Client: The target is Asp/Glu/hydantoin racemase from Hyphomicrobiales: MAKAAVEHGHRIGVLATLSTTLVPTVDLLRRQACDAGKDVAIDHELIEGAFQLLAGGDIEAHDAQIRQVLEELSQKVDVVVLAQASMARAVSGTAHRVPVLTSPVLGVENVKRRLEQR

The starting minibinder is: SKFLMKKINKEYKKLLKEYKKLQKLAKKQGLEREIEDVRVAVNMVHDNVIDVTHFSKNSNDKKAVIDFQKLVLSIIEKIIKLIKEIIKILQ

Computed backbone of the complex, before any changes:
Amino acid sequence: MAKAAVEHGHRIGVLATLSTTLVPTVDLLRRQACDAGKDVAIDHELIEGAFQLLAGGDIEAHDAQIRQVLEELSQKVDVVVLAQASMARAVSGTAHRVPVLTSPVLGVENVKRRLEQR
Amino acid sequence: SKFLMKKINKEYKKLLKEYKKLQKLAKKQGLEREIEDVRVAVNMVHDNVIDVTHFSKNSNDKKAVIDFQKLVLSIIEKIIKLIKEIIKILQ
């Protein structure tokens, strides 16, 4: 996902509901851009309060907030990375202006690739 | 479903076991920095398991619960496979 995100364009949006996932996701994308020799701009959004909505069972409010922020961000970037699977579920089955990707599998795929090339 | 949640928890424990093997192997070879993004991914999976657990307990939409459970399980299974491949490369 991170390598695919860097390949989609110069402006990458990152969405998270937890800072513990936002920061590592941004760091992964910066490392991928550096490895690819690309200059990218990263716009990141922490959607405060959304995790609490999900944890409290207010799924519709959580999903609506995710969709709203995604729509706004997608107008400004070439690709969006969702740091958490709950966000990917919330936007599943809807059309998006830009590719929408999730992150953890690609991070591990990238480590494998780097170690294979040694 | 209760079956899918049980499988998610089982596979998550397996993921942690494989990750622990990888950590030990990378430490012996001085590759802790090279596998840092695996640690990041494991932390993201942990958050995904917490999220799907709360959603499964609190949602009335059984189809959405199953879809989310399947997504999280798929992520865990793919990461287990990738960690095992990395271990093989380092052995």

Consultant: All structures and binding outcomes here come from computed models of the complex, not from measurements.

Client: The first change is Ile50Val, on the binder's second helix, where isoleucine only grazes target Phe51. What happens?

Consultant: Predicted binding is about the same, so the starting sequence remains the template, meaning the best design so far. Valine finds no steady partner, and there was probably little contact to lose.

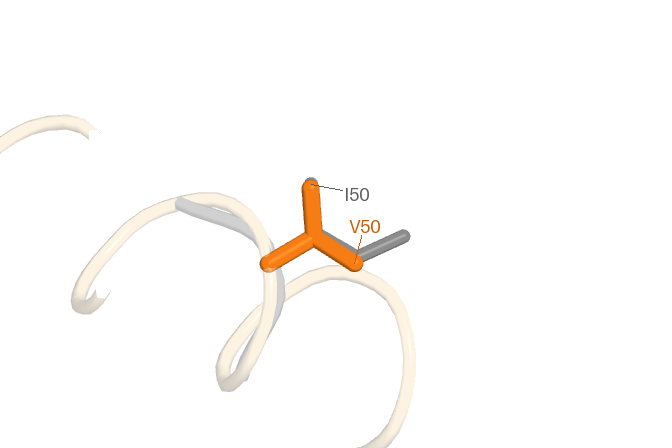
Ile50Val, with the old binder laid onto the new pose, shows the old side chain in gray and the new in orange, while target residues, otherwise blue, are too distant to draw. The close-ups each come from a single predicted structure, whose polar contacts are dashed; the text follows the consensus of the predictions, so the two can differ.

Client: What about Asp37Glu? The aspartate lies against target Leu28 and forms a salt bridge with target Arg31.

Consultant: It is expected to make little difference. Glutamate touches target Leu28 and Gly107 and pairs with Arg114 instead, apparently trading one salt bridge for another.

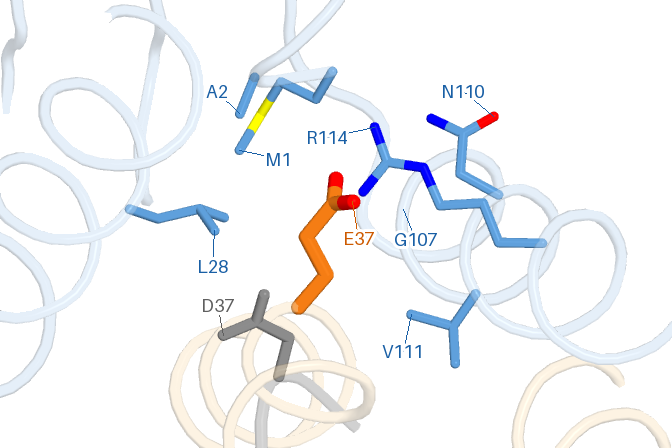
Asp37Glu is shown with target Leu28, Gly107 and Arg114.

Client: And Met44Leu+Asp51Leu+Phe68Tyr? Met44 rests on target Pro104, Asp51 hydrogen-bonds to target Ser86, and Phe68 covers target Ala85, Ser86 and Arg89.

Consultant: Predicted binding stays roughly level, and the template stands. Leu44 still meets target Pro104, but Leu51 and Tyr68 lack steady partners and the binder shifts. The contacts don't explain why those losses cost so little.

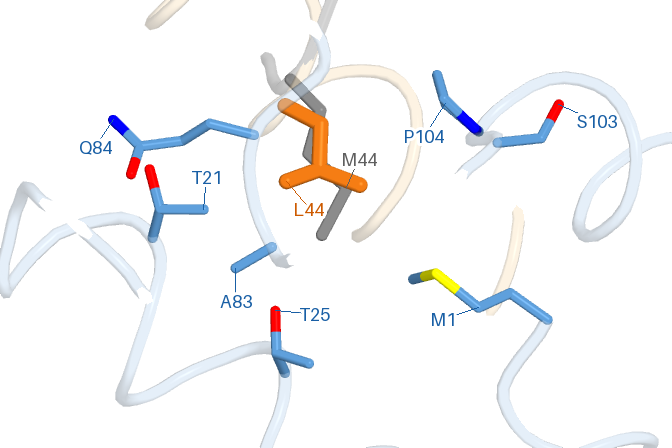
Met44Leu is shown with target Ala83, Gln84 and Pro104.

Client: How does Asp37Glu+Asn43Leu+Met44Tyr fare? Asp37 meets target Leu28 and Arg31, Asn43 has no consistent contact, and Met44 touches target Pro104.

Consultant: This design is predicted to bind far better and becomes the template. Tyr44 lies against target Ala83, Gln84, Ala85 and Pro104, and hydrogen-bonds to the backbone of Ala85 and Thr102. Leu43 reaches target Thr20 and Pro24, while Glu37 bonds to the backbone of target Met1. Glu37 alone did little, so the added nonpolar surface and tyrosine's hydrogen bonds are plausible causes, though their shares can't be separated.

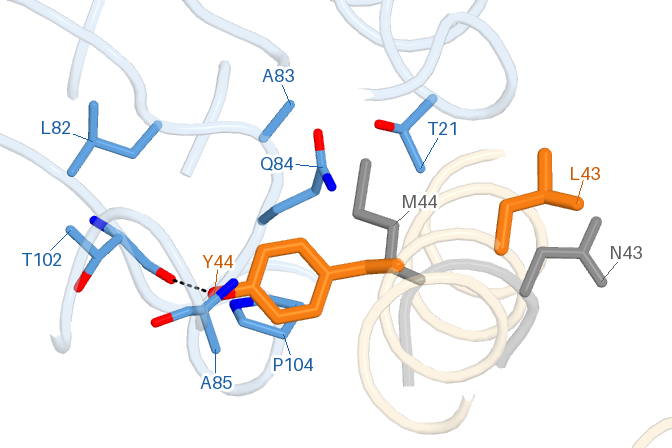
Met44Tyr and Asn43Leu are shown with target Thr21, Ala85, Thr102 and Pro104.

Client: What of Glu36Lys+Glu37Lys+Phe68Leu? Glu36 brushes target Arg31, Glu37 meets target Met1, Leu28 and Gly107, and Phe68 covers target Ala85, Ser86 and Arg89.

Consultant: It is predicted to bind far worse. Lys36 puts a positive charge beside target Arg31, Lys37 hydrogen-bonds to target Gln32, and Leu68 keeps only target Ala85. Charge repulsion and the missing ring could both contribute.

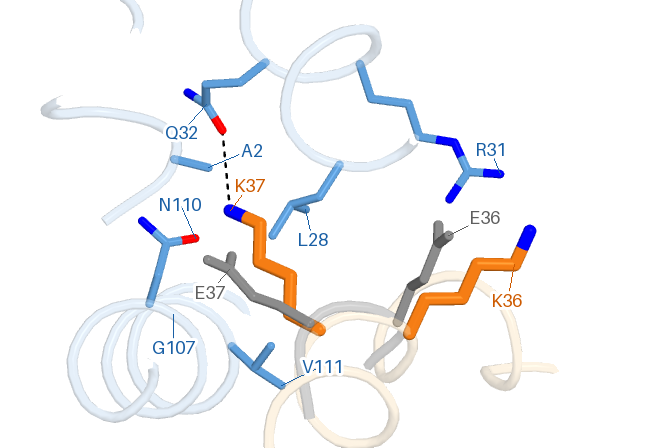
Glu37Lys and Glu36Lys are shown with target Leu28, Arg31 and Gln32.

Client: And Glu34Asp, where glutamate only skims target Val111, Leu115 and Arg118?

Consultant: No real effect is expected. The backbone of Asp34 hydrogen-bonds to target Arg114, an interaction that needs no particular side chain.

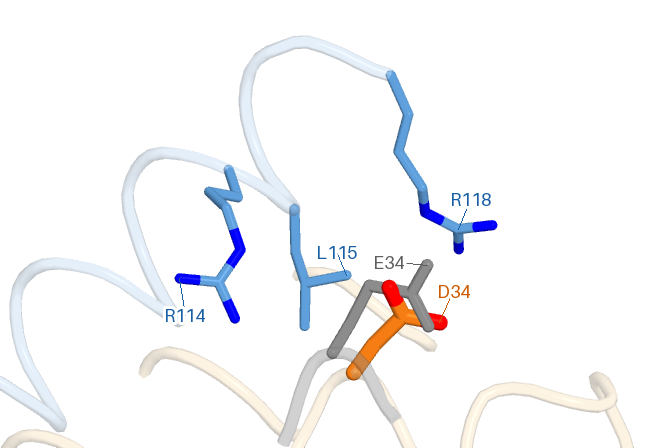
Glu34Asp is shown with target Arg114, Leu115 and Arg118.

Client: Binder Leu43 sits on target Thr20 and Pro24. What does Leu43Lys do?

Consultant: It is expected to hurt a great deal. Lysine keeps target Pro24 and bonds through its backbone to target Thr21, but loses Thr20. A proline ring and threonine methyl groups probably suit a branched hydrocarbon better than a flexible, charged chain.

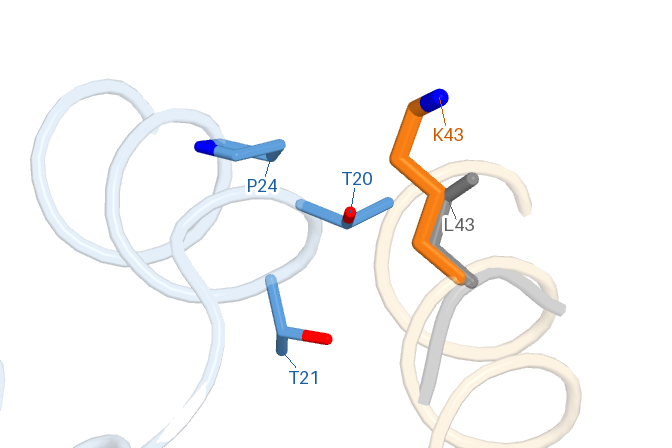
Leu43Lys is shown with target Thr20, Thr21 and Pro24.

Client: How about Glu37Ala+Arg39Glu+Asn58Gln? Glu37 contacts target Met1, Leu28 and Gly107, and Arg39 grazes target Pro24. Asn58 touches target Gly57 and bonds to the backbone of target Leu54 and Ala55.

Consultant: Predicted binding hardly moves, so the template stays. Ala37 still touches target Leu28 and Gly107, Glu39 has no steady partner, and Gln58 keeps the bond to target Ala55. This suggests that the acid at position 37 is dispensable.

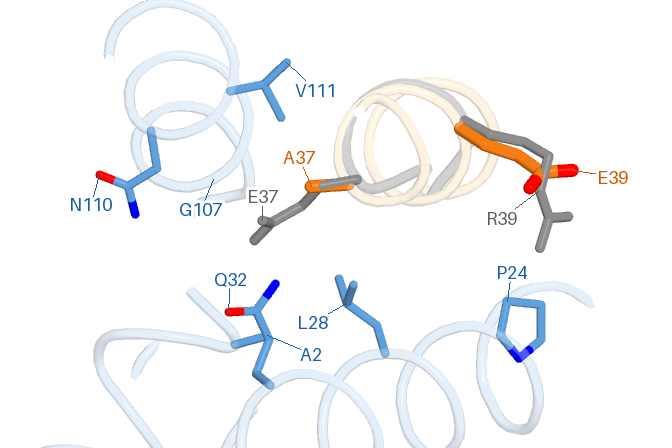
Glu37Ala and Arg39Glu are shown with target Pro24, Leu28 and Gly107.

Client: And Leu43Glu, replacing the same leucine on target Thr20 and Pro24?

Consultant: That design is predicted to bind worse. Glutamate makes only glancing contact with target Thr20, Thr21 and Pro24. With both charges unfavorable here, leucine's nonpolar character is probably what counts.

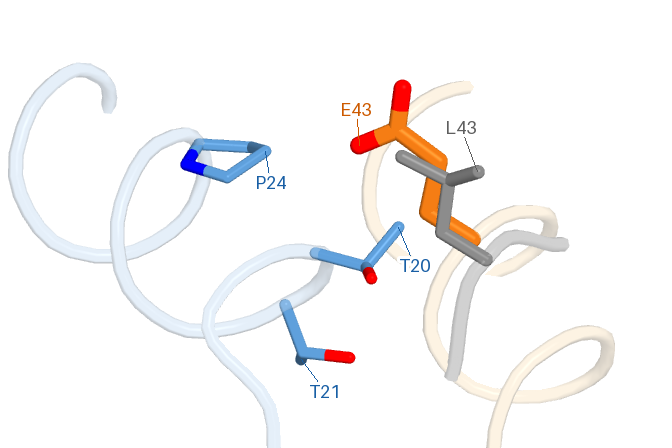
Leu43Glu is shown with target Thr20, Thr21 and Pro24.

Client: Binder Glu36 lightly touches target Arg31. What happens with Glu36Val?

Consultant: The change is expected to hurt. Valine only brushes target Leu28 and Arg31, and binder Arg33 loses its salt bridge to target Asp35. Glutamate may offset the positive charge of the nearby arginines even with little direct contact.

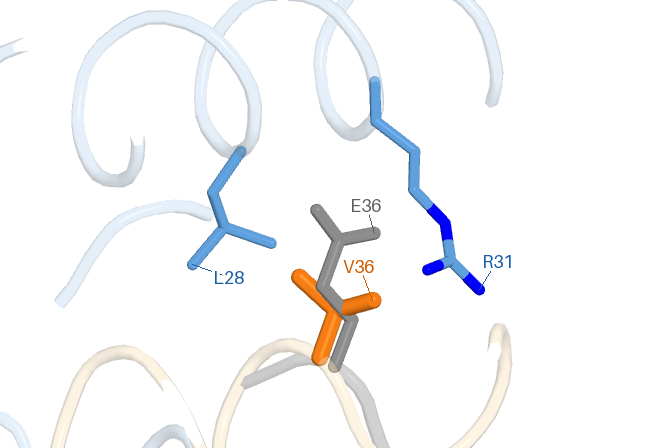
Glu36Val is shown with target Leu28 and Arg31.

Client: What about Arg33Leu? That arginine lies against target Arg31, despite their like charges, and pairs with target Asp35.

Consultant: Worse binding is predicted. Leucine scarcely reaches target Arg31 and cannot form the salt bridge, which seems to outweigh any relief from repulsion.

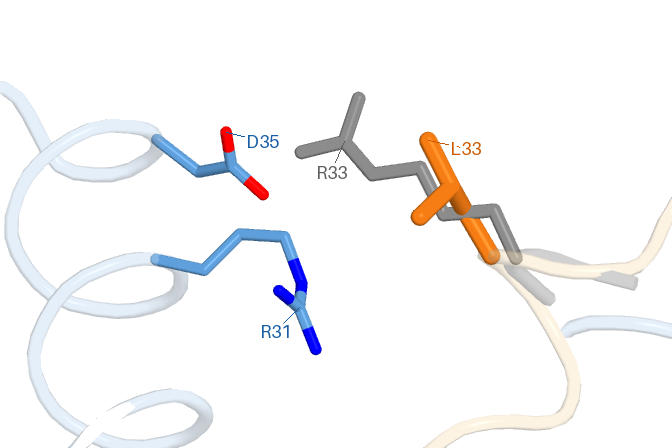
Arg33Leu is shown with target Arg31 and Asp35.

Client: On the binder's third helix, Ile86 touches target Val111 and Lys112. How does Ile86Met fare?

Consultant: It is expected to help, and it joins the template. Methionine keeps both contacts and adds target Leu115. Its longer, flexible side chain probably reaches more of the nonpolar face of this target helix.

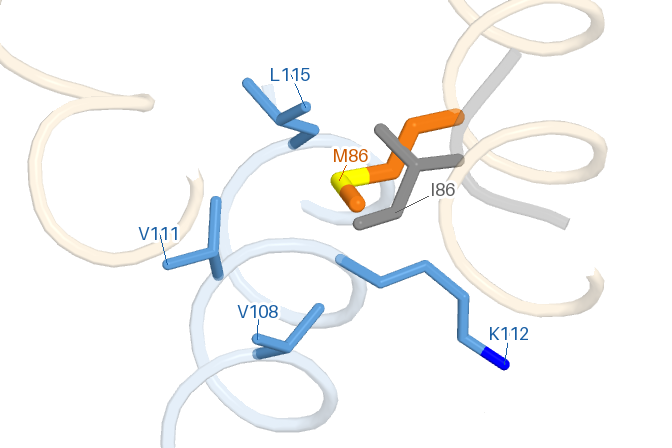
Ile86Met is shown with target Val108, Val111, Lys112 and Leu115.

Client: And Phe55His, on the second helix? The phenylalanine contacts target Leu54, Ile59 and Arg89.

Consultant: This design is predicted to bind worse. Histidine retains target Leu54 and Ile59 but loses Arg89. A smaller, more polar ring is likely a poorer match for those two hydrophobic side chains.

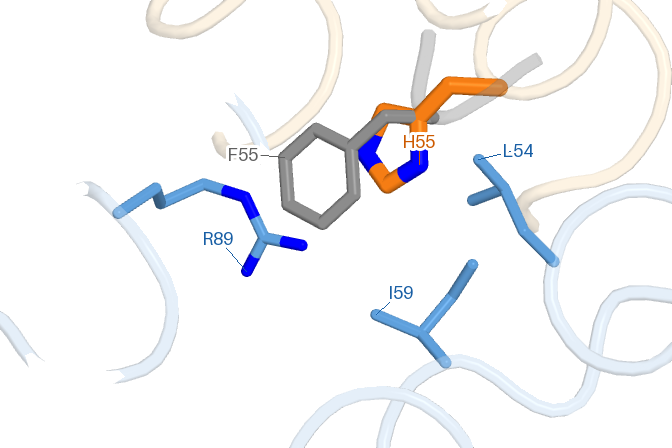
Phe55His is shown with target Leu54, Ile59 and Arg89.

Client: What of Arg33Tyr+Asp51His+Leu82Tyr? Arg33 is near target Arg31. Asp51 touches target Leu54 and hydrogen-bonds to target Gln84 and Ser86, while Leu82 meets target Val108, Glu109 and Lys112.

Consultant: Together they are expected to hurt. Tyr33 rests on target Arg31, and Tyr82 keeps leucine's partners. His51 touches more of the target and bonds to its Thr17, but gives up aspartate's hydrogen bonds. That loss may matter, although no single change can be blamed.

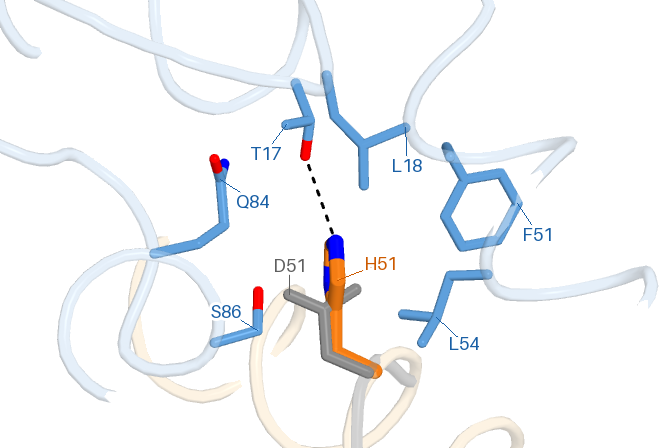
Asp51His is shown with target Thr17, Leu54, Gln84 and Ser86.

Client: Binder Asn48 sits against target Gln84 and Ala85, bonding to the latter's backbone. What does Asn48Arg do?

Consultant: It is predicted to bind far worse. Arginine finds no stable contact, and the binder shifts on the target. There is probably no room for so long a side chain.

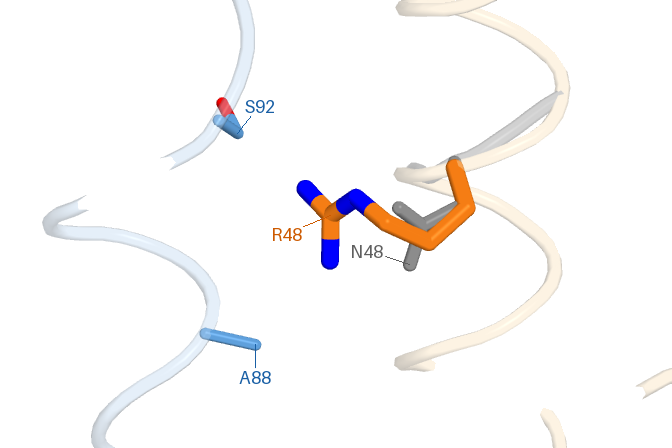
Asn48Arg is shown with target Ala88 and Ser92, the old binder laid onto the new pose.

Client: How about Phe68Trp, on the third helix, where phenylalanine covers target Ala85, Ser86 and Arg89?

Consultant: Worse binding is expected. Tryptophan trades target Ala85 for Leu54, and binder Asp51 loses its hydrogen bond to target Gln84. The larger ring may disturb the fit of its neighbors.

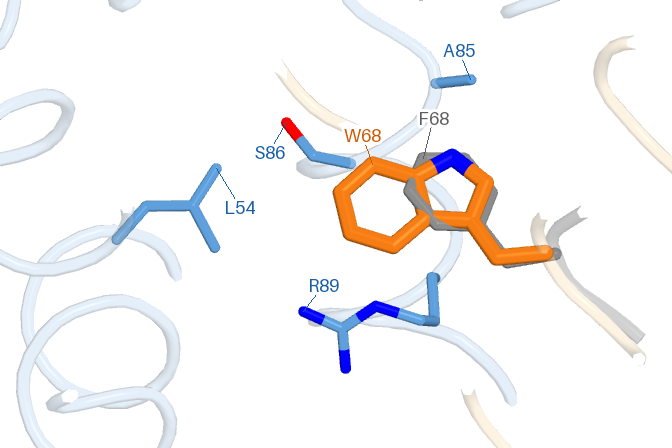
Phe68Trp is shown with target Leu54, Ala85, Ser86 and Arg89.

Client: And Asn48Ser, replacing the asparagine that contacts target Gln84 and Ala85?

Consultant: The design is predicted to bind far better and becomes the template. Serine keeps the hydrogen bond to the backbone of target Ala85 with less bulk. Binder Val40 gains target Thr25, and binder Phe55 trades target Arg89 for Gly57. A small residue may let the helix settle more comfortably, which also fits the arginine result.

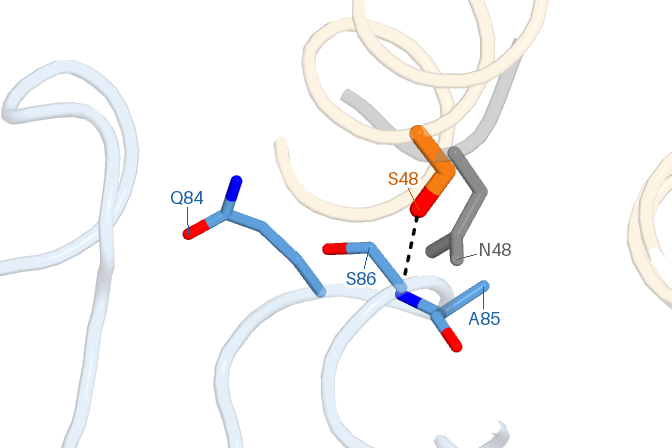
Asn48Ser is shown with target Gln84, Ala85 and Ser86.

Client: What about Glu34Arg? The glutamate skims target Val111, Arg114 and Leu115.

Consultant: Predicted binding is essentially unchanged. Arginine brushes the same residues, so this position seems too peripheral for its charge to matter.

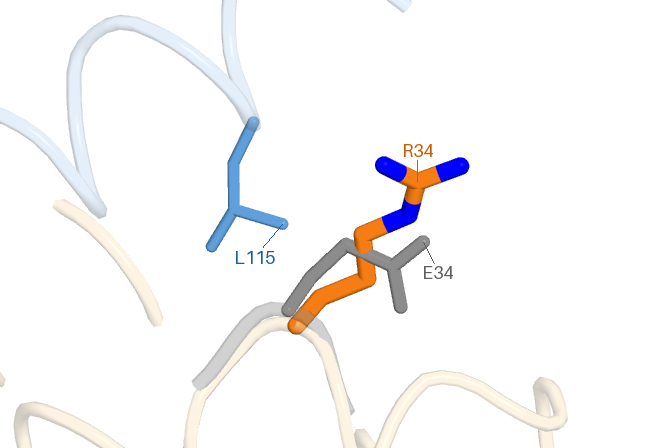
Glu34Arg is shown with target Leu115.

Client: And Ile75Leu, on the third helix, where isoleucine grazes target Ala85, Pro104 and Val105?

Consultant: It is expected to be about neutral, and the template stays. Leucine rests more firmly on target Pro104, but exchanging such similar side chains apparently adds little.

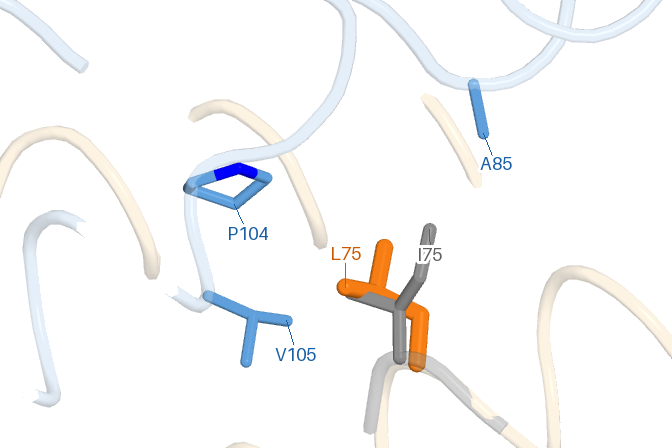
Ile75Leu is shown with target Ala85, Pro104 and Val105.

Client: Which design is best overall?

Consultant: The one carrying Asp37Glu+Asn43Leu+Met44Tyr+Asn48Ser+Ile86Met, which is predicted to bind far better than the start: SKFLMKKINKEYKKLLKEYKKLQKLAKKQGLEREIEEVRVAVLYVHDSVIDVTHFSKNSNDKKAVIDFQKLVLSIIEKIIKLIKEMIKILQ

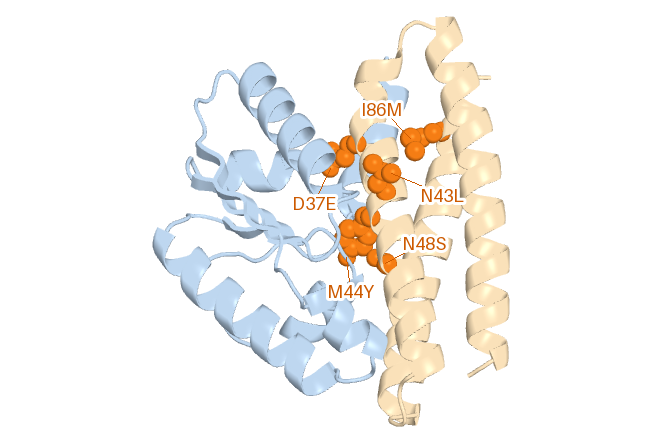
The whole final complex shows the target in pale blue and the binder in pale orange, with side chains that differ from the start as orange spheres.

Client: So what does this target want from a binder?

Consultant: The predictions favor a second helix fitted closely against target Ala83 to Ser86. That means a small hydrogen-bonding serine at binder position 48 and a nonpolar leucine at 43, over target Pro24. Tyrosine at 44 offers both packing and bonds to the target backbone, though its effect is never isolated. On the third helix, methionine at 86 is favored for reaching target Val111, Lys112 and Leu115.

They also favor keeping the binder's Phe55 and Phe68, along with its Arg33 and Glu36 opposite target Asp35 and Arg31. Binder positions 34, 37, 50 and 75 appear more tolerant. The things to avoid are a long side chain at 48, either charge at 43, a more polar ring at 55, a larger ring at 68, and nonpolar replacements for the charges at 33 and 36.